# Designing a minibinder for a bacterial globin-sensor domain

A histidine set among hydrophobic side chains is the most distinctive residue of this site on a bacterial globin-sensor domain-containing protein. All structures and binding effects described here were computed, and none was measured.

Target: MNAQASEKVLNRKLAMLGVDDRVRATLRPVARTLDVFLDGIVERFYGHMRTFPEGRRIFAEPAMVESLKARQMAHWKRLFECRLDADYMAHALRIGRAHYDRGVAPYLYIAGYNFFQCELMGAVSDQFRGDRRLTDMLTSITRVVSLDMDLAISVYTREIWNRRDETVEI

Starting minibinder: GKNYDEKELQKLERNLREGDDDGFALLFAFLYAKENPEDAEEIVRRILEAIPSEDDKKLFESAVKS

A model of the two together, with the target as the first chain:
Amino acid sequence: MNAQASEKVLNRKLAMLGVDDRVRATLRPVARTLDVFLDGIVERFYGHMRTFPEGRRIFAEPAMVESLKARQMAHWKRLFECRLDADYMAHALRIGRAHYDRGVAPYLYIAGYNFFQCELMGAVSDQFRGDRRLTDMLTSITRVVSLDMDLAISVYTREIWNRRDETVEI
Amino acid sequence: GKNYDEKELQKLERNLREGDDDGFALLFAFLYAKENPEDAEEIVRRILEAIPSEDDKKLFESAVKS
Repeated sequence: MNAQASEKVLNRKLAMLGVDDRVRATLRPVARTLDVFLDGIVERFYGHMRTFPEGRRIFAEPAMVESLKARQMAHWKRLFECRLDADYMAHALRIGRAHYDRGVAPYLYIAGYNFFQCELMGAVSDQFRGDRRLTDMLTSITRVVSLDMDLAISVYTREIWNRRDETVEI
Repeated sequence: GKNYDEKELQKLERNLREGDDDGFALLFAFLYAKENPEDAEEIVRRILEAIPSEDDKKLFESAVKS
């Protein structure tokens, strides 16, 4: 898919998900406070994953996990800044490609997004308790997390669709 | 012959070369090396050549040795 076609797809996804300048403005105060709670969420994610055999195997090496934590924090900060351009989409698709090529089951990928979304909503609810914007903050989180998750899974869905076309040609 | 899947290693190499801003390509390469101990020296050599960042090369080398 060329850069112009990718940009058209991204803009369509943004429009359908309702990710616009109003969402960016609503998330700005949330983005500025991510450092207050994001470290804790990332730590709890790896703790959650280590309760499963799959997680213990994948995340066994402490030095690798520390590198992942830093990069995950950077990813969430970038997402909440809402600079959702072609470079963001290319980055998100490369992550998805790496997971697909490794054979990571898509339900594990979705479960990871669900964990972060639930934790972010809880942290934002606590941080912004009583703020009249809170509902809009929570729905805005949902909109951008949905975009990110769709891009992560889109590699899997396109590969399945392509294999269907290959089967027809046989 | 080789005791590892050449196609799988080529995918890992490609993903590392194309960019690894999130660190998962590096993690998956590390796991692949651990899963294939009989050929680890050759696999590690090829993975290191594919890693663009010197910091990531050092991380990978340290992790494999531990």

That histidine, the target's His99, lay against Phe24 and Phe28 of the binder's second helix. Each design changed the reference, meaning the best binder so far, and was compared with it.

## 1. F28S/E35K

F28S/E35K was predicted to bind far worse, with no reliable pose. In helix 2, Phe28 had covered the target's Ala98, His99, Arg102 and Val104, while Glu35 formed a salt bridge with Arg102. Losing the ring or placing a positive charge near that arginine could each have been responsible.

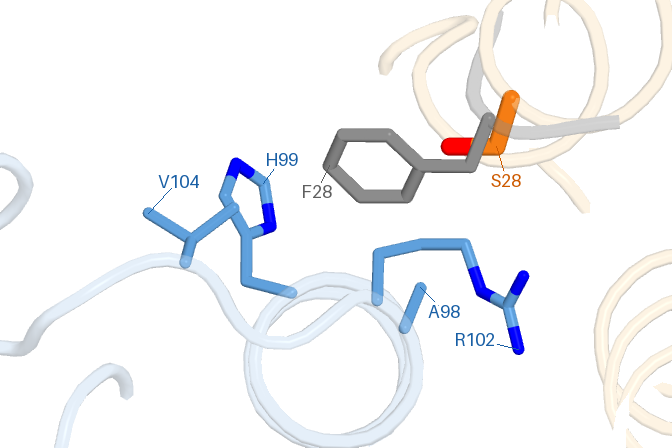
F28S beside target Ala98, His99, Arg102 and Val104, with the old side chain gray, the new one orange and the target's residues blue. In every panel, a dashed line is a polar contact in that particular model; the description keeps to bonds found in a majority of the models.

## 2. N15V/L59Y

With N15V/L59Y, computed binding went down sharply and the binder's placement became uncertain. Valine in helix 1 could not reproduce Asn15's hydrogen bond to the target's Asp101. Tyrosine may have been too bulky in helix 4, where Leu59 had rested against target Ala63 and Met64.

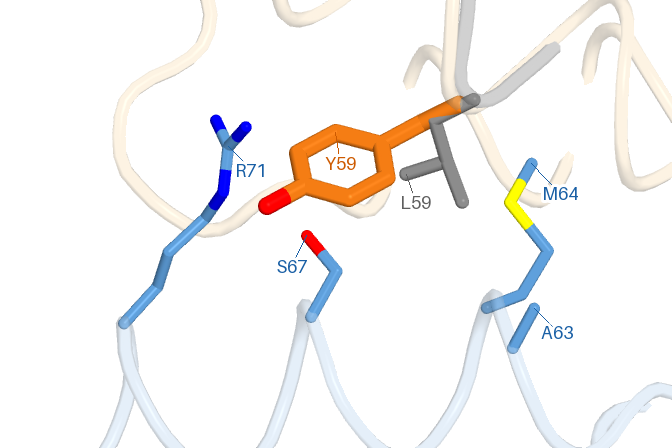
L59Y, laid onto the earlier pose, with target Ala63, Met64, Ser67 and Arg71.

## 3. K11H/D22T

K11H/D22T underperformed in silico. His11 in helix 1 still touched the target's Asp101, and Thr22 in the loop kept target Ile95 while adding His91. These contacts did not explain the decline, though both changes removed a charge near an oppositely charged part of the site.

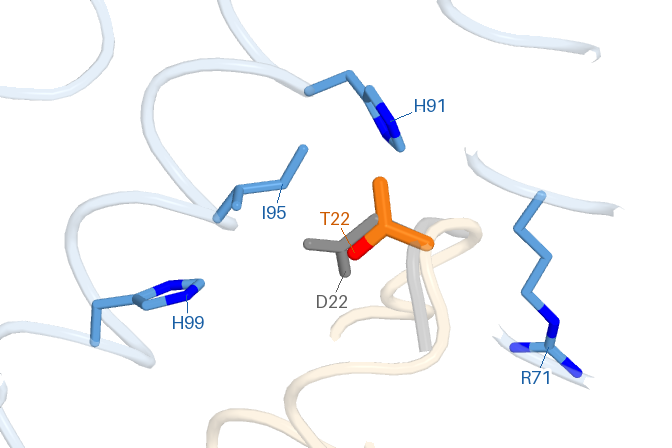
D22T with target Arg71, His91, Ile95 and His99.

## 4. E8W/F28W

Predicted binding was reduced by E8W/F28W. Trp8 in helix 1 leaned on the target's Asp101 and Arg102, where glutamate had only grazed Asp101. Trp28 kept target Arg102 and Val104 but lost Ala98 and His99, suggesting that the larger ring fitted less well.

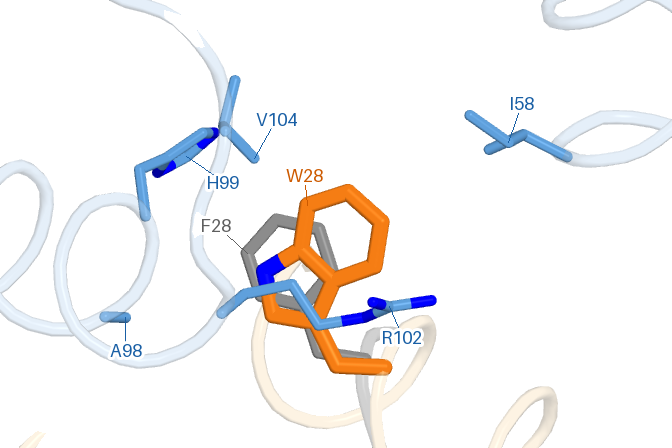
F28W with target Ile58, Ala98, His99, Arg102 and Val104.

## 5. N15V/D21T

N15V/D21T was less likely to bind, by the model. Val15 stayed against the target's Ala98 without the hydrogen bond to Asp101. In the loop, Thr21 touched target Arg94 but gave up aspartate's salt bridge to it and hydrogen bond to His91. Either polar loss could have mattered.

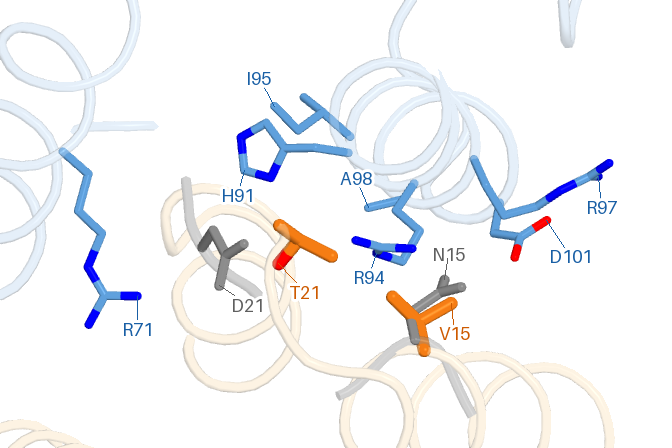
N15V/D21T with target Arg71, His91, Arg94, Ile95, Arg97, Ala98 and Asp101.

## 6. N15Q/F24W

N15Q/F24W was predicted to bind better and became the reference. Gln15 preserved asparagine's contacts with the target's Ala98 and Asp101. Trp24 retained target Leu68 and His99 and also reached Phe59 and Ile95. Fuller burial in this hydrophobic pocket was the likeliest reason, although the changes were not separated. Nearby, the binder's Glu18 gained a salt bridge to target Arg94, while its Arg14 lost one to Asp101.

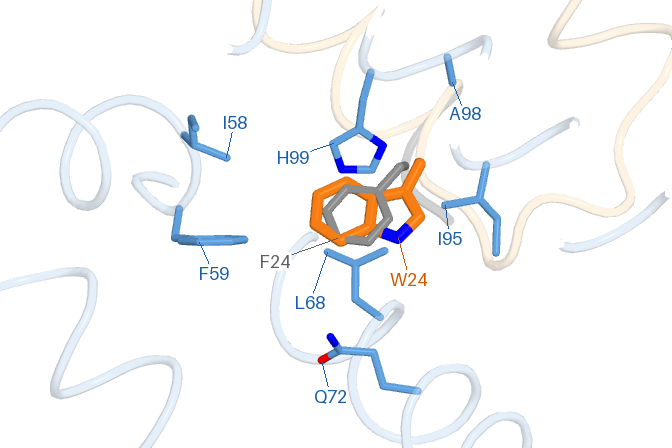
F24W with target Ile58, Phe59, Leu68, Gln72, Ile95, His99 and Ala98.

## 7. E8P/L26F

For E8P/L26F, predicted binding was greatly reduced, and no convincing complex emerged. Glu8 had hardly engaged the target, but proline may have disrupted helix 1. In helix 2, phenylalanine may have fitted poorly where Leu26 had met the target's Met64.

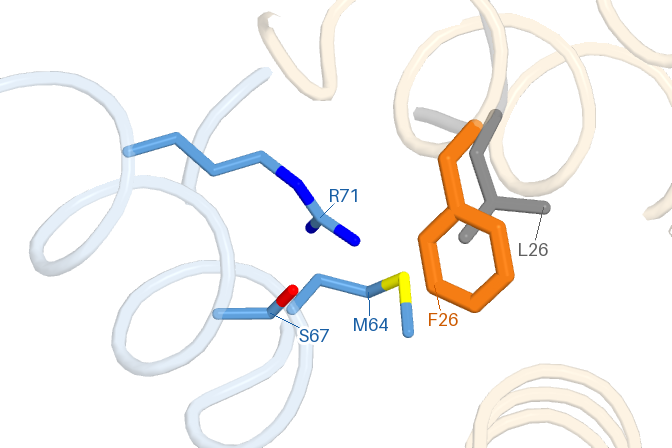
L26F with target Met64, Ser67 and Arg71.

## 8. L12Y

L12Y outperformed the reference in silico and was carried forward. Leu12 in helix 1 had made no consistent target contact, whereas tyrosine brushed the target's Arg102. Aromatic rings pair well with arginine, but so light a touch explained little of the gain.

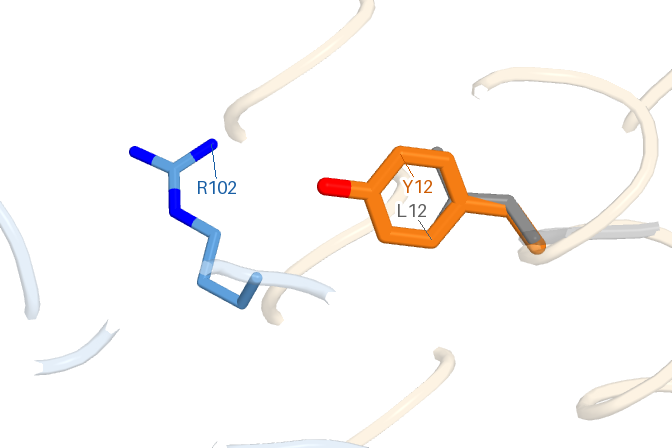
L12Y beside target Arg102.

## 9. D21L/L27A

Computed binding went down steeply with D21L/L27A. Asp21 had by then been resting against the target's Arg94 and Ile95, and leucine kept only Arg94. In helix 2, Ala27 retained target Leu68 but no longer reached Phe59 or Met64, probably leaving a hydrophobic gap. The binder's Asp20 also lost its hydrogen bond to target His91 and salt bridge to Arg94.

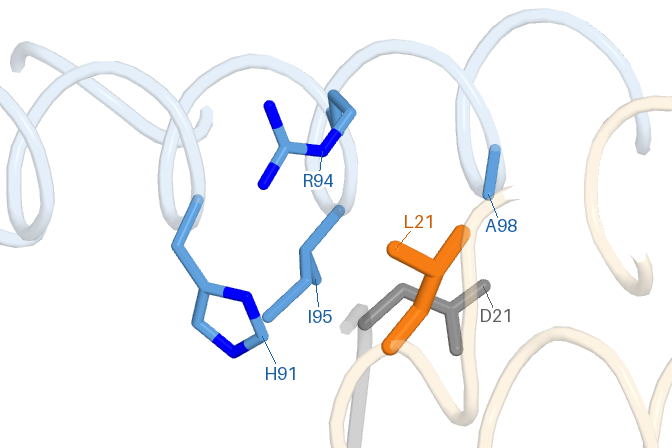
D21L with target His91, Arg94, Ile95 and Ala98.

## 10. F28W/E35P

F28W/E35P was far less likely to bind, by the model, which found no dependable pose. Tryptophan again replaced the phenylalanine lying against the target's His99. Proline removed the charge that had paired with target Arg102 and may also have distorted helix 2.

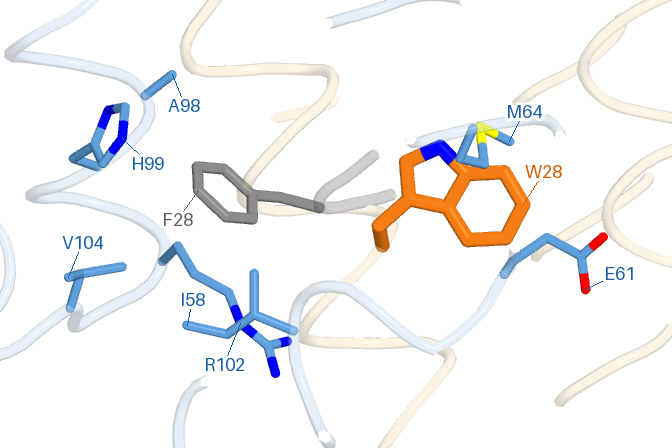
F28W, laid onto the earlier pose, with target Ile58, Glu61, Met64, Ala98, His99, Arg102 and Val104.

## 11. K11F

K11F was predicted to bind worse. Phenylalanine touched the target's Asp101 as lysine had, while the binder's Leu31 lost contact with target Arg102 and its Glu8 gained a salt bridge there. Together with design 3, this suggested that a flexible, positive side chain suited the aspartate better than a ring did.

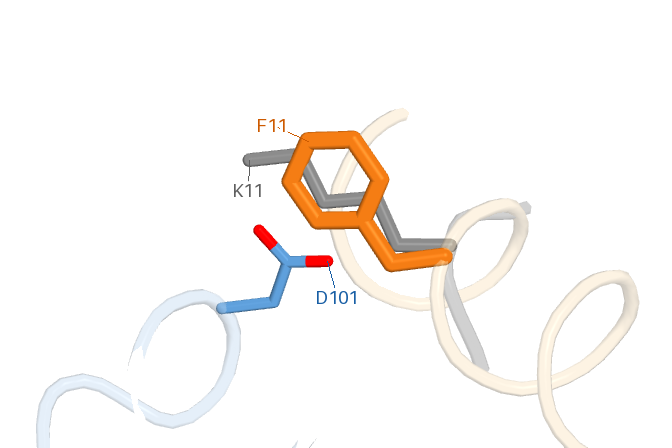
K11F beside target Asp101.

## 12. D21L/L26I

D21L/L26I underperformed in silico. Ile26 maintained leucine's contact with the target's Met64, but Leu21 again lost Ile95, and the binder's Asp20 let go of target His91. Both Leu21 designs thus disturbed the neighboring aspartate, hinting that Asp21 helped shape the loop.

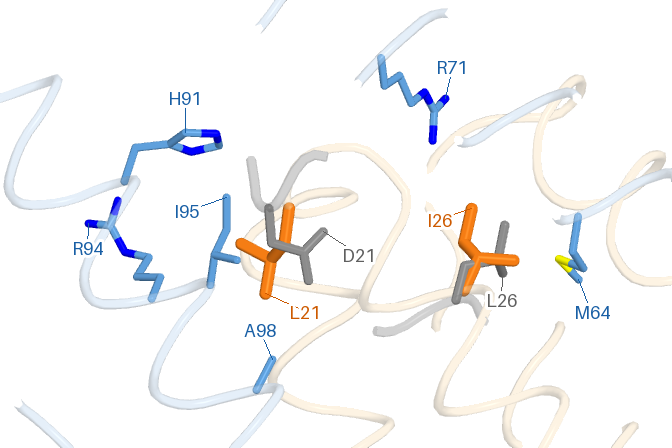
D21L/L26I with target Met64, Arg71, His91, Arg94, Ile95 and Ala98.

## 13. E8L/Q15N

Predicted binding was improved by E8L/Q15N, which became the reference. Leu8 skimmed the target's Asp101, where glutamate had made no steady contact. The restored Asn15 kept the hydrogen bond to Asp101 but lacked glutamine's contact with target Ala98. The binder's Arg14 regained its salt bridge to Asp101, despite coming close to the like-charged target Arg97. That bridge, or having less negative charge near Asp101, may have helped.

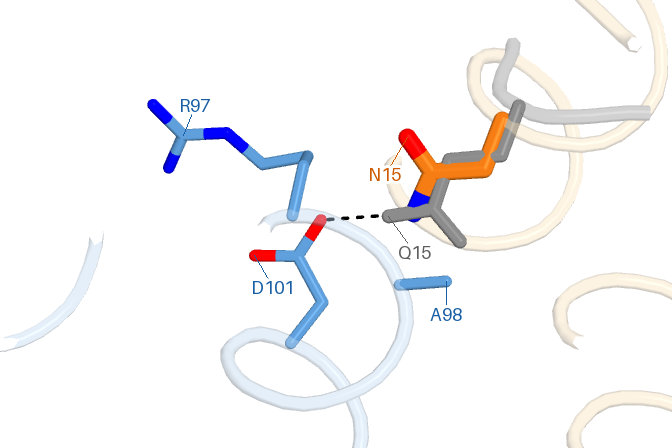
Q15N with target Arg97, Ala98 and Asp101.

## 14. L59E

L59E was predicted to bind much worse. Glutamate left the target's Ala63 and Met64 for a hydrogen bond to Ser67 and a salt bridge to Arg71, and the binder's Asp20 lost target His91. The new polar bonds apparently could not replace leucine's hydrophobic fit.

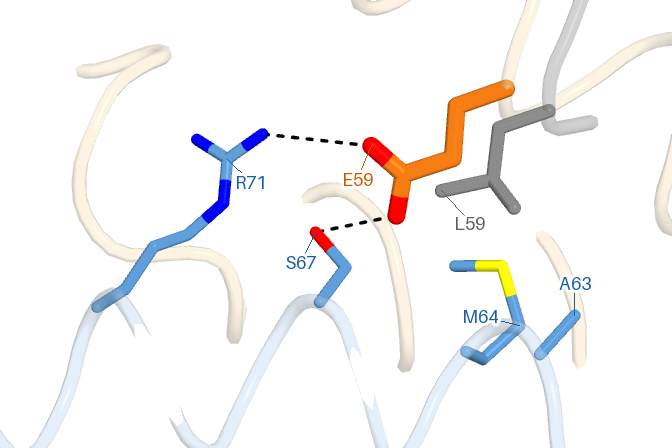
L59E with target Ala63, Met64, Ser67 and Arg71.

## 15. F30P/L59F

With F30P/L59F, computed binding went down drastically, leaving the pose unresolved. Phe30 had lain against the target's Glu61 and Met64, and proline both removed that ring and risked kinking helix 2. Phe59 in the binder, like tyrosine earlier, may have been too large beside target Ala63 and Met64.

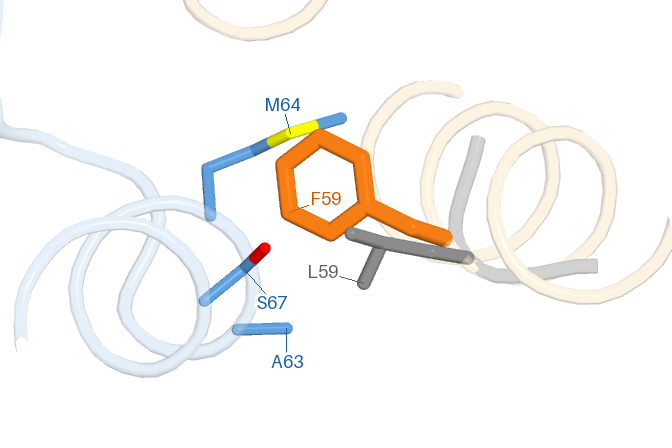
L59F, laid onto the earlier pose, with target Ala63, Met64 and Ser67.

## 16. N15Q/D21E

N15Q/D21E underperformed by a wide margin in silico. Gln15 kept the hydrogen bond to the target's Asp101 and recovered Ala98, but the binder's Arg14 lost its salt bridge. Glu21 abandoned target Arg94 and Ile95 for His91 and a backbone hydrogen bond to Arg71. Since earlier references had tolerated Gln15, the longer acid in the loop was the likelier culprit.

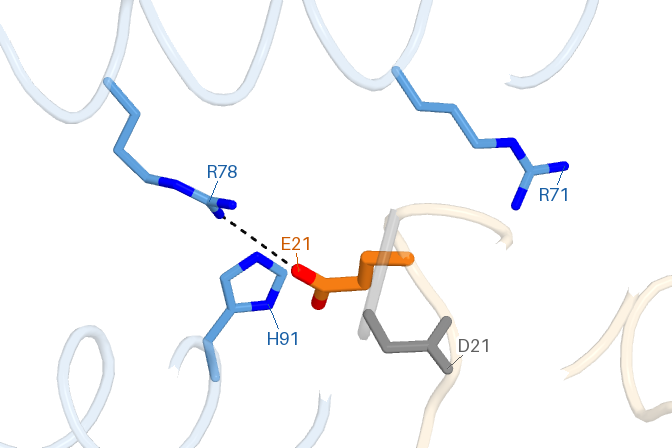
D21E, with the old binder laid onto the new pose, beside target Arg71, Arg78 and His91.

## What the target favors

Design 13 was the best overall, differing from the start by E8L/L12Y/F24W. It was predicted to bind far better than the starting minibinder, with a confidently modelled interface.

Final design: GKNYDEKLLQKYERNLREGDDDGWALLFAFLYAKENPEDAEEIVRRILEAIPSEDDKKLFESAVKS

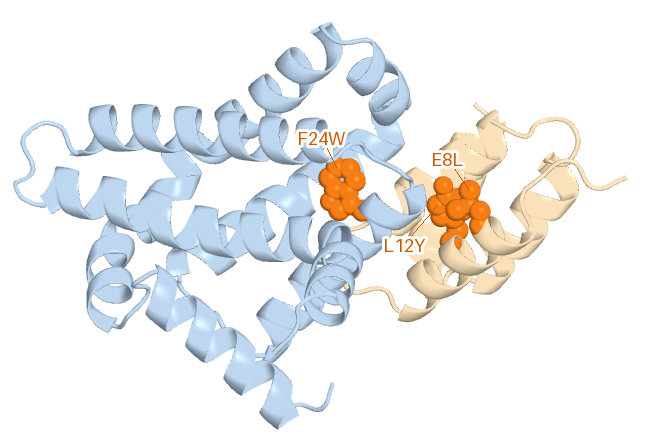
The final complex, with the target pale blue, the binder pale orange and side chains that differ from the start as orange spheres.

The predictions favored a hydrophobic core in binder helix 2: tryptophan at 24 between the target's Phe59, Leu68, Ile95 and His99, and phenylalanine at 28 against Ala98, His99, Arg102 and Val104. The binder's Leu26, Leu27, Phe30 and Leu59 surrounded target Met64.

Around the core, they favored complementary polar groups. The binder's Lys11, Arg14 and Asn15 faced target Asp101, with Leu8 nearby, and its Tyr12 and Glu35 met target Arg102. The binder's loop aspartates, 20 to 22, lay along the target's Arg71, His91, Arg94 and Ile95.

On the binder, the predictions argued against an acid at 59 and phenylalanine at 11, each tested alone. Paired changes gave weaker grounds for avoiding helix prolines, rings at 59, a shorter side chain at 27, and replacements for Asp21 or Phe28.